Editing a minibinder against a DsrE family protein

The target, a DsrE family protein from the Terrabacteria group (possibly one domain of it): MNKNELNVLWTNGDPITSEHFLLLYTINAQKRGWFDQVNIIVWGSPAKLIIENKRIQELVKEAMAIGVNVSGCLHCAQELGVDKELEAMGIKLEYKGIPLTELIKGDHKLITI

The starting design, a helical minibinder of 82 residues: SPSEEELEEDIEGLVRVIGRRAKLSEREYEELLRELLKAAKKGDAKALKEIIEKRFGELLKKDENFANNIKARLARIIEKMN

Predicted starting complex, target first:
């Protein structure tokens, strides 16, 4: 059981909030060891934001380089037409319905931004 | 320099993760931080690995998730030392 693991469901496609809250916090939390592991789950418009916004894309790559685990919903990415681009960045895409349900029902730290 | 500051932040993060898992006292935390910073500033990757293995080798063997986390953090630190 990994109670020092943070899970962030990223659904807010606003670039200001994404850069100045979500990515700033998760990068610092990982780098500074505030959690043992930070995981980001990309679901919805942020899948397109990552591909279309150069600054956001750079920050996601930085987060991944320091060990933040970034994954996304395969179905959503396919519907938005960005699945191949996200996979090219190393972002794992999989069906997320059951994994998200398990995070919600279990003893996990989960926040939505 | 920015790379020296980043290296110090990475070492502090590593020590915080170790200290939490190994339940280090404040004195043990400060000692480990000092030792790892000294080795990192010298560019001594071997010393970094040896300090951690010598003091936490048993914990690394019995906790696979912890060991994988520490190895990943060490790899990134060593990469930045070059």
């Amino acid at each position: 059981m990994n109670k020092n693991e943070l899970n962030v469901l990223w659904t807010n496609g606003d670039p200001i909030t994404s850069e100045h809250f979500l990515l700033l916090y998760t990068i610092n939390a990982q780098k500074r060891g505030w959690f043992d592991q930070v995981n980001i789950i990309v679901w919805g418009s942020p899948a397109k934001l990552i591909i279309e916004n150069k600054r956001i894309q750079e920050l996601v790559k930085e987060a991944m380089a320091i060990g933040v685990n970034v994954s996304g919903c395969l179905h959503c990415a396919q519907e938005l037409g960005v699945d191949k681009e996200l996979e090219a960045m190393g972002i794992k895409l999989e069906y997320k319905g059951i994994p998200l349900t398990e995070l919600i029902k279990g003893d996990h730290k989960l926040i939505t931004i | 320099s920015p790379s020296e500051e980043e290296l110090e932040e990475d070492i502090e993060g590593l020590v915080r993760v170790i200290g939490r898992r190994a339940k280090l006292s404040e004195r043990e935390y400060e000692e480990l931080l000092r030792e790892l910073l000294k080795a990192a500033k010298k560019g001594d990757a071997k010393a970094l690995k040896e300090i951690i293995e010598k003091r936490f080798g048993e914990l690394l063997k019995k906790d696979e998730n912890f060991a994988n986390n520490i190895k990943a953090r060490l790899a990134r630190i060593i990469e930045k030392m070059n």

The site spans target helix residues Q30 to R32, the loop from G33 to D36, and a second helix around I66, with strands alongside. The binder meets it with helices 1 and 4. Residues belong to the binder unless marked as the target's. All structures and changes in binding here are computed predictions, not measurements. Each design is compared with the parent, the best design up to that point.

The first design is R16E/N69R/R76Y. In the parent, R16 lies against target G33 and W34, and R16, N69 and R76 hydrogen-bond to the backbone of target R32, D36 and I66 respectively. Predicted binding is much weaker, and the complex cannot be modelled reliably. Glutamate cannot donate the hydrogen bond that R16 does, which may contribute, but the edits cannot be separated.

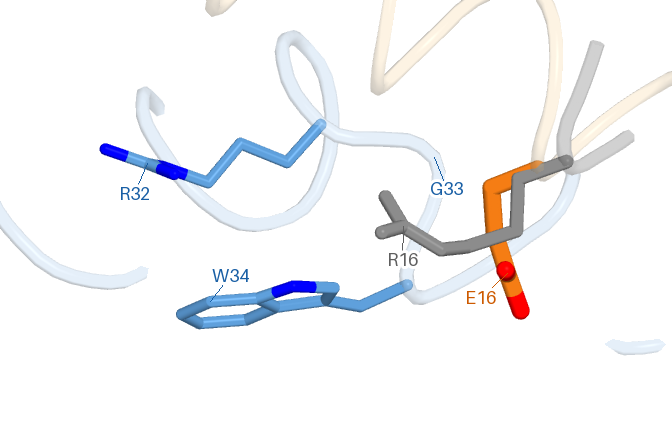
R16E beside target R32, G33 and W34, with the old side chain gray, the new one orange and target residues blue. These views use one predicted model apiece and draw its polar contacts as dashes; a bond that most other predictions lack is treated as absent in the text.

G13E/R73E changes a glycine that grazes target K31 to G33 and an arginine bonded to the backbone of target Q30. The pair is predicted to be deleterious, with no dependable binding pose. Glutamate could crowd the space over G13, and at 73 it makes a poor partner for a backbone carbonyl.

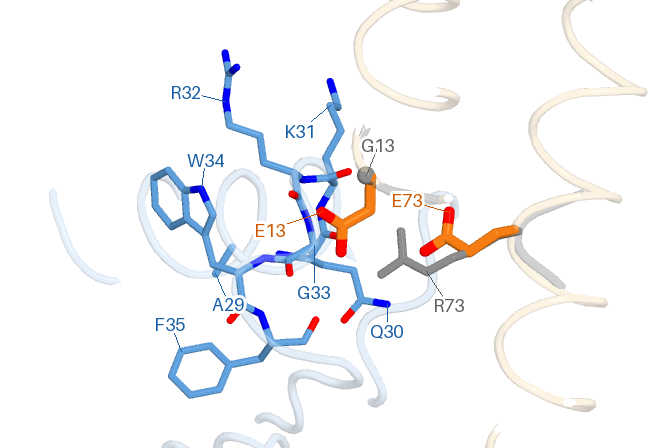
R73E and G13E laid onto the parent's pose, near target Q30 to F35.

R76Y/K80L replaces the arginine resting on target I66 and a lysine with no lasting contact. Predicted binding is weaker. The binder's placement is uncertain, so there are no new contacts to explain why.

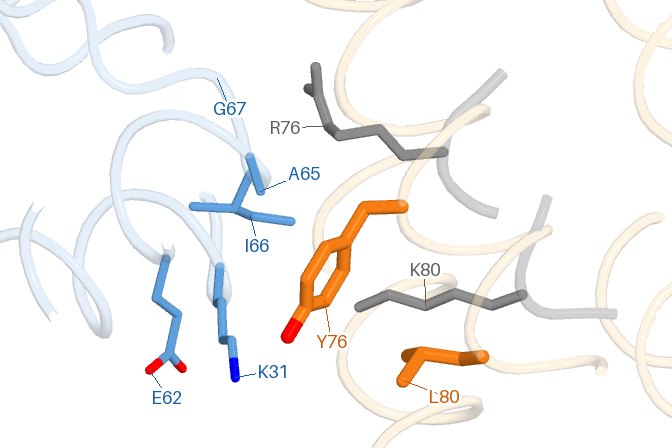
R76Y and K80L near target K31, E62, A65 and I66.

D10T/E30A/R76Y combines the same edit at 76 with changes to D10, which just brushes target K31, and E30, away from the interface. Predicted binding is much stronger, and this becomes the parent. T10 packs against target K31, while Y76 lies against target K31, E62, A65 and I66 and hydrogen-bonds to the first two. The ring and the threonine methyl probably suit this partly nonpolar surface, which includes the lysine's hydrocarbon stem. Since R76Y also appears in two designs that fare poorly, its value seems to depend on the accompanying edits.

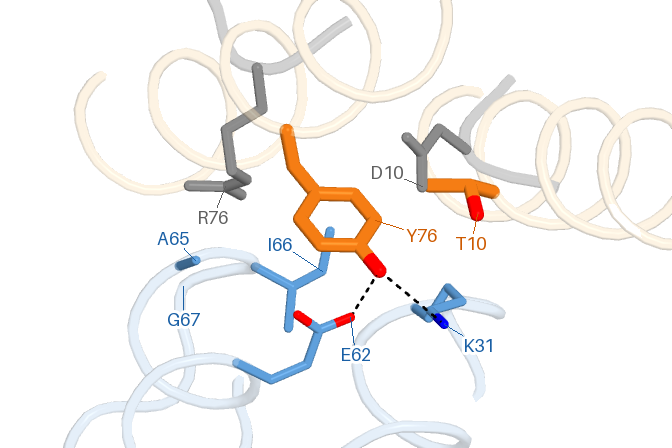
R76Y and D10T with target K31, E62, A65 and I66.

In L59M/N65R, neither original residue holds a steady contact with the target. The pair is predicted to be beneficial and is carried forward. R65 forms a salt bridge with target E5, N69 gains a hydrogen bond to target Q37, and V17 settles against target D36. M59 stays off the interface, so the new charge pair is the likelier cause.

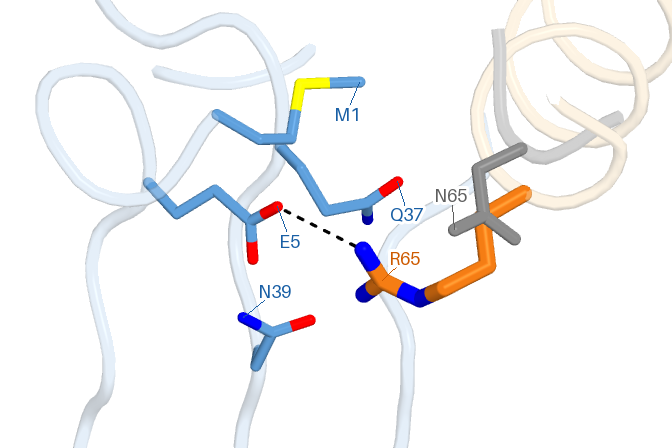
N65R with target E5, Q37 and N39.

K42N/K54E/E79R also changes residues without persistent target contacts. It is predicted to be neutral, and the parent stays. R79 only skims target A65, and the others still make no contact.

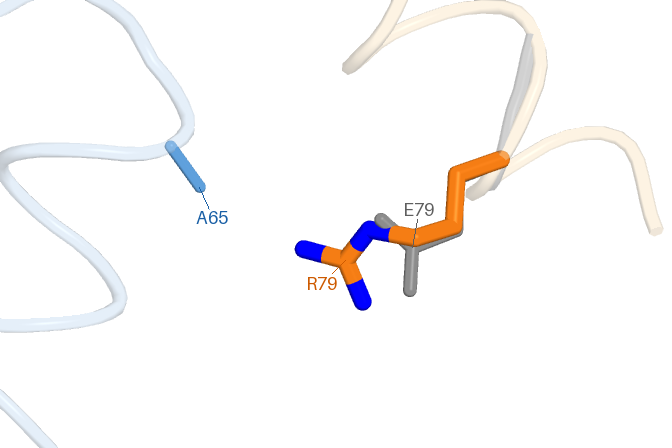
E79R next to target A65.

E53R/E58K reverses two charges on helix 3, both clear of the target. Predicted binding is essentially unchanged. The new side chains find no partners either, which suggests that added positive charge does little this far away.

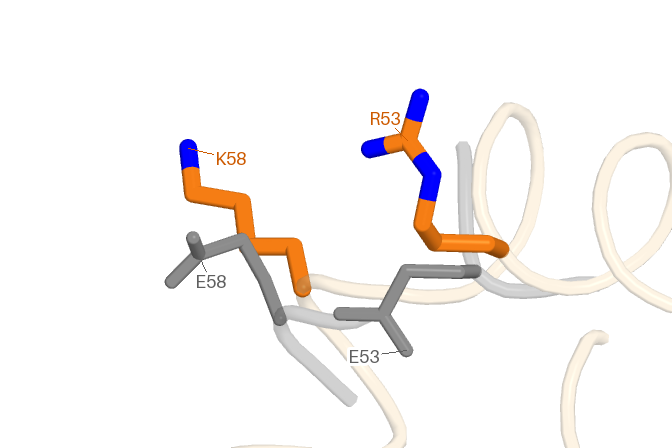
E53R and E58K, with no target residue close enough to draw.

Next is R16W/N69D/A72E. R16 bonds to the backbone of target R32, N69 bonds to target Q30, Q37 and the D36 backbone, and A72 lightly touches target A65 to G67. Predicted binding is much weaker, with no trustworthy pose. Aspartate lacks asparagine's hydrogen-bond donor and puts negative charge near target D36, though the larger residues at 16 and 72 could also be responsible.

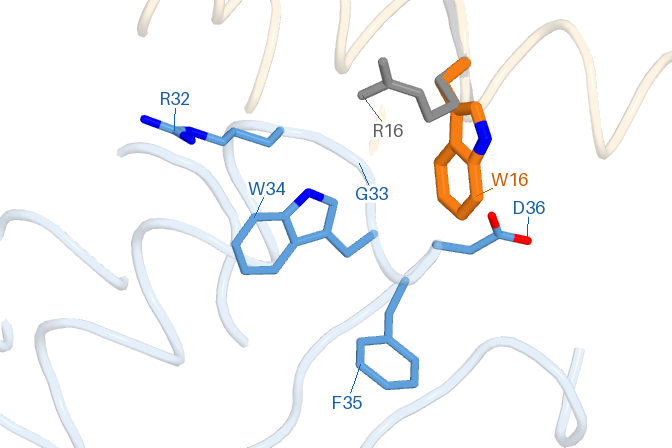
R16W laid onto the parent's pose, near target R32 to D36.

T10D/K42N/R65K alters the threonine against target K31, a lysine off the interface, and the arginine paired with target E5. The combination is predicted to be strongly deleterious. K65 keeps the salt bridge, but D10 hardly reaches target K31, and the bonds from Y76 to target K31 and from N69 to target Q30 disappear. K80 also sits near the like-charged target K31. K42N was part of a neutral design, so suspicion falls on T10D: packing against this lysine seems more useful here than an opposite charge.

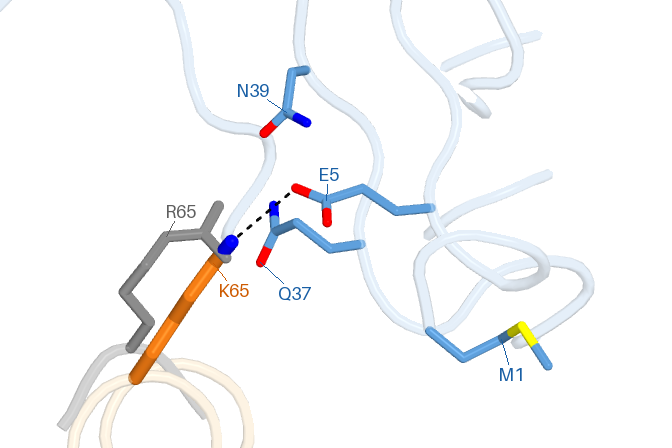
R65K with target E5, Q37 and N39.

R20N/R73P replaces two arginines. R20 forms a salt bridge with target D36 and bonds to the backbone of target G33, while R73 lies along target Q30 and bonds to the backbone there and at target D36. Predicted binding is far weaker, and no convincing complex emerges. Asparagine is probably too short and is uncharged, while proline removes the donor groups and may distort helix 4.

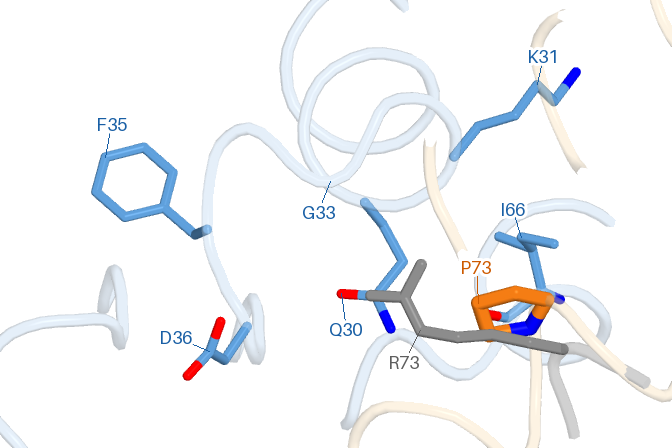
R73P laid onto the parent's pose, near target Q30, K31 and D36.

E6G/E9Y/Y76F involves the glutamates paired with target K31 and R32 respectively, plus the tyrosine bonded to target K31 and E62. It is predicted to be deleterious. G6 loses contact, Y9 rests against target R32 without a salt bridge, and F76 keeps the ring packing but has no hydroxyl to bond with. Packing alone apparently does not make up for the polar contacts lost.

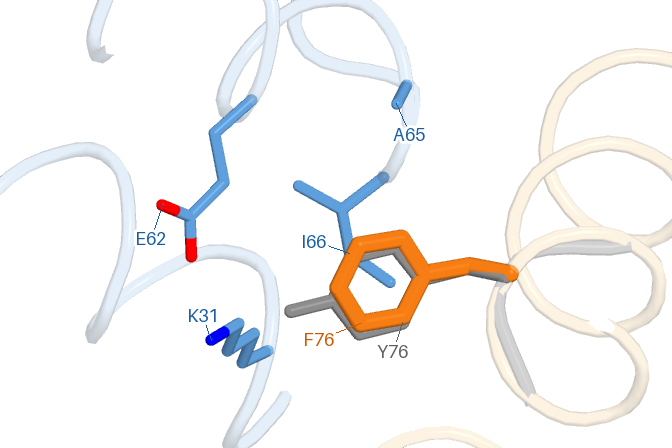
Y76F with target K31, E62, A65 and I66.

In E53R/R65K/K80L, only R65 starts with a steady partner, target E5. The result is predicted to be neutral. K65 preserves the salt bridge, while R53 and L80 make no contact. Lysine therefore looks adequate at 65, which strengthens the case against T10D. Y76 loses its bond to target K31 at no evident cost.

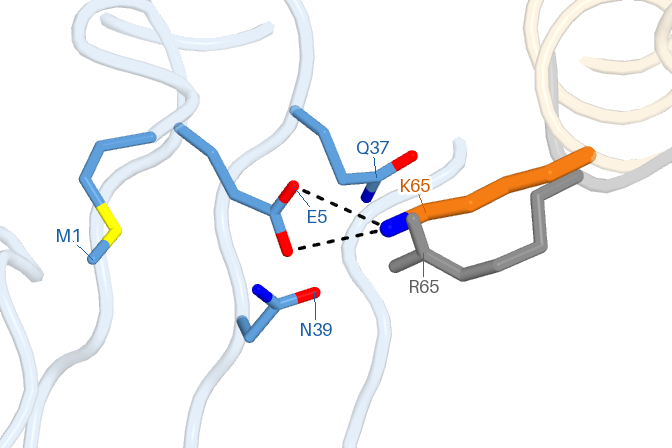
R65K near target E5, Q37 and N39.

Y29E/E79R edits positions on helices 2 and 4 that do not engage the target. Predicted binding stays about the same. E29 remains off the interface, and R79 again only grazes target A65, with no charged partner.

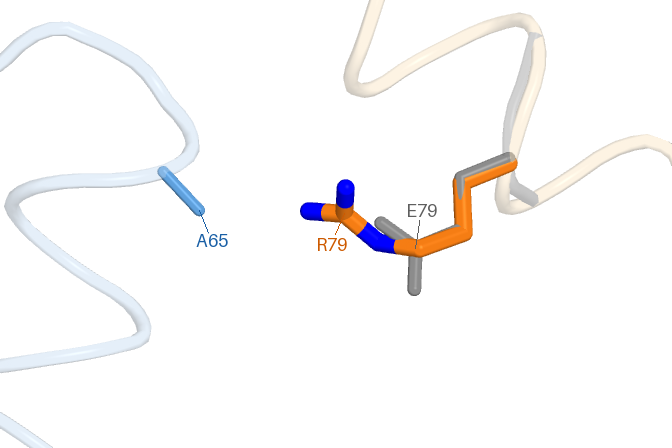
E79R beside target A65.

R65Q/A72S/Y76F changes the arginine paired with target E5, the alanine near target A65 to G67, and the tyrosine bonded to target K31 and E62. Predicted binding is weaker. Q65 scarcely reaches target E5, S72 sits much as alanine did, and F76 packs without hydrogen bonds. N69 also loses its bond to target Q30. The missing charge and hydroxyl are both plausible causes.

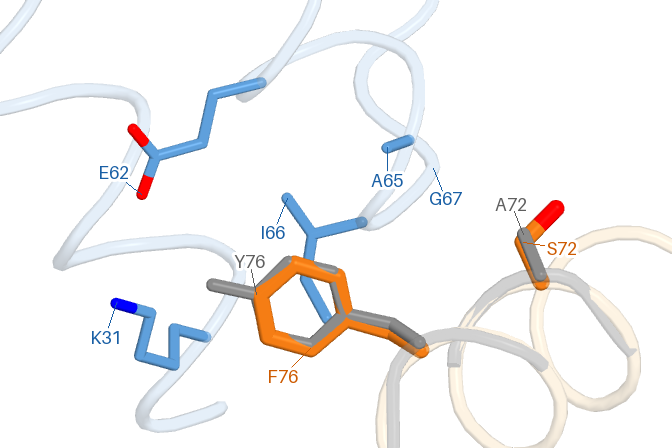
Y76F and A72S with target K31, E62 and A65 to G67.

R16L/F66Y/R73M changes the arginines bonded to the target backbone at R32 and at Q30 and D36, along with F66, which has no regular target contact. This is predicted to be highly deleterious, and the pose is unreliable. Leucine and methionine side chains cannot donate hydrogen bonds, so the loop's carbonyls probably lose their partners.

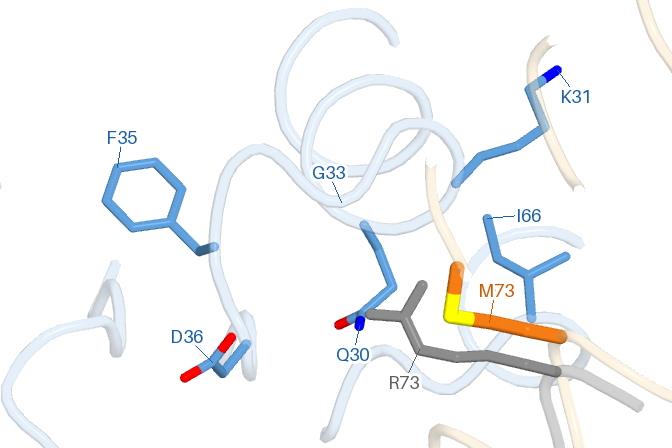
R73M near target Q30, K31, G33 and D36.

K38R/E79R/K80L edits three residues with no stable hold on the target. Predicted binding is stronger, making this the new parent. R79 now forms a salt bridge with target E62, although Y76 gives up its bond to target K31. R38 and L80 make no contact. E79R and K80L have each appeared in neutral designs, so the gain may need the combination, perhaps because removing the neighbouring lysine helps R79 find its partner.

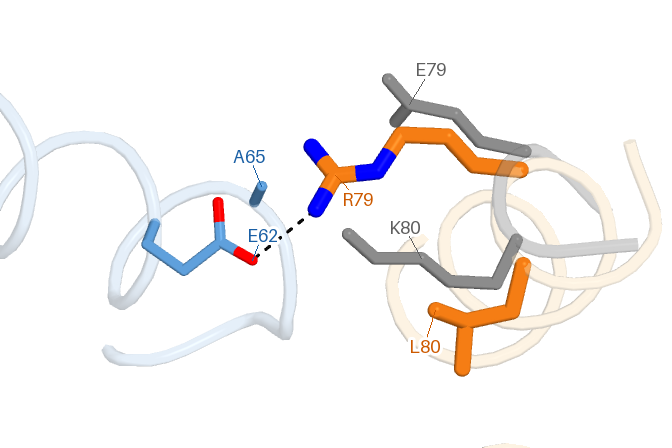
E79R and K80L with target E62 and A65.

E6K/R65K/A67G replaces the glutamate that lies against and pairs with target K31, the arginine paired with target E5, and an alanine off the interface. It is predicted to be deleterious. K65 keeps its salt bridge and E9 gains one with target K31, but K6 pairs with target E62 while R79 loses it, and Y76 stops packing against target K31. The charge reversal probably disturbs this cluster, and glycine may also loosen helix 4.

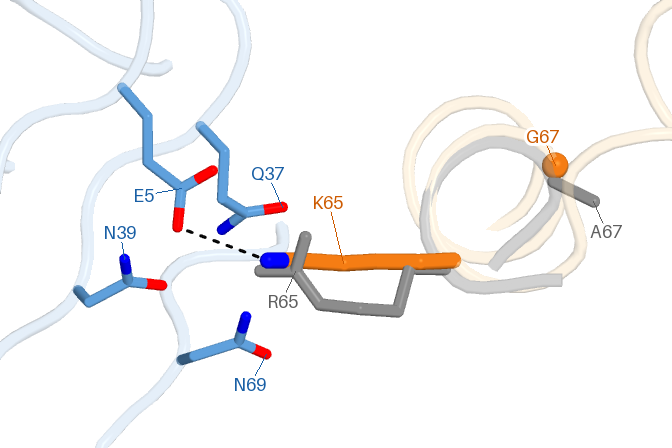
R65K and A67G near target E5, Q37, N39 and N69.

R65N/A72L/R73W changes the partner of target E5, the alanine skirting target A65 to G67, and the arginine bonded to the backbone of target Q30 and D36. Predicted binding is much weaker, with no credible pose. Asparagine cannot form the salt bridge, and the two bulky residues may keep helix 4 from seating.

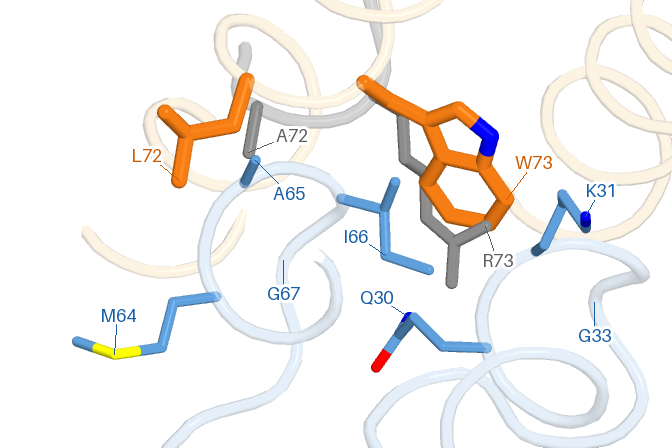
R73W and A72L near target Q30, K31 and A65 to G67.

The best design overall carries D10T/E30A/K38R/L59M/N65R/R76Y/E79R/K80L. Its interface is modelled with confidence, and its predicted binding is much stronger than that of the start.

Its sequence is: SPSEEELEETIEGLVRVIGRRAKLSEREYAELLRELLRAAKKGDAKALKEIIEKRFGEMLKKDERFANNIKARLAYIIRLMN

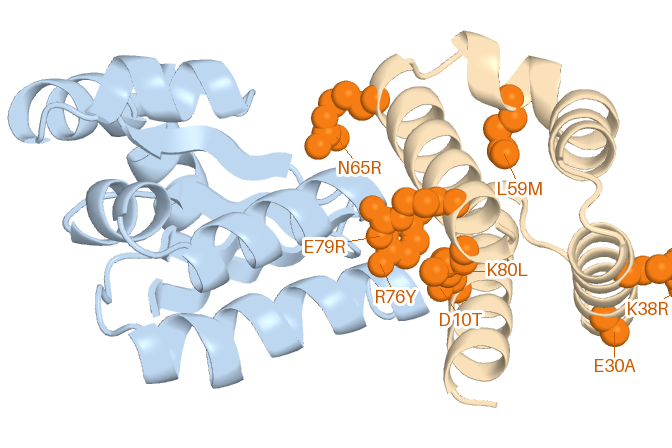
The final complex, with the target pale blue, the binder pale orange and side chains that differ from the start as orange spheres.

The predictions favor hydrogen-bond donors facing the target backbone from Q30 to D36: arginines at 16, 20 and 73, with R20 also pairing with target D36, and asparagine at 69. Every design that changes one of these has much of its support removed from the model, in that no reliable pose remains, although each includes other edits. Around target K31, A65 and I66, they favor threonine at 10 together with tyrosine at 76, whose hydroxyl reaches target E62.

Around that core, the predictions favor matched charges: glutamates at 6 and 9 for target K31 and R32, arginine or lysine at 65 for target E5, and arginine at 79 for target E62, a pairing seen alongside R38 and L80. They argue against aspartate at 10, phenylalanine at 76, an uncharged residue at 65 and proline in helix 4, and more tentatively against larger residues at 13 and 72. Charge swaps on helices 2 and 3, away from the target, are predicted to do little.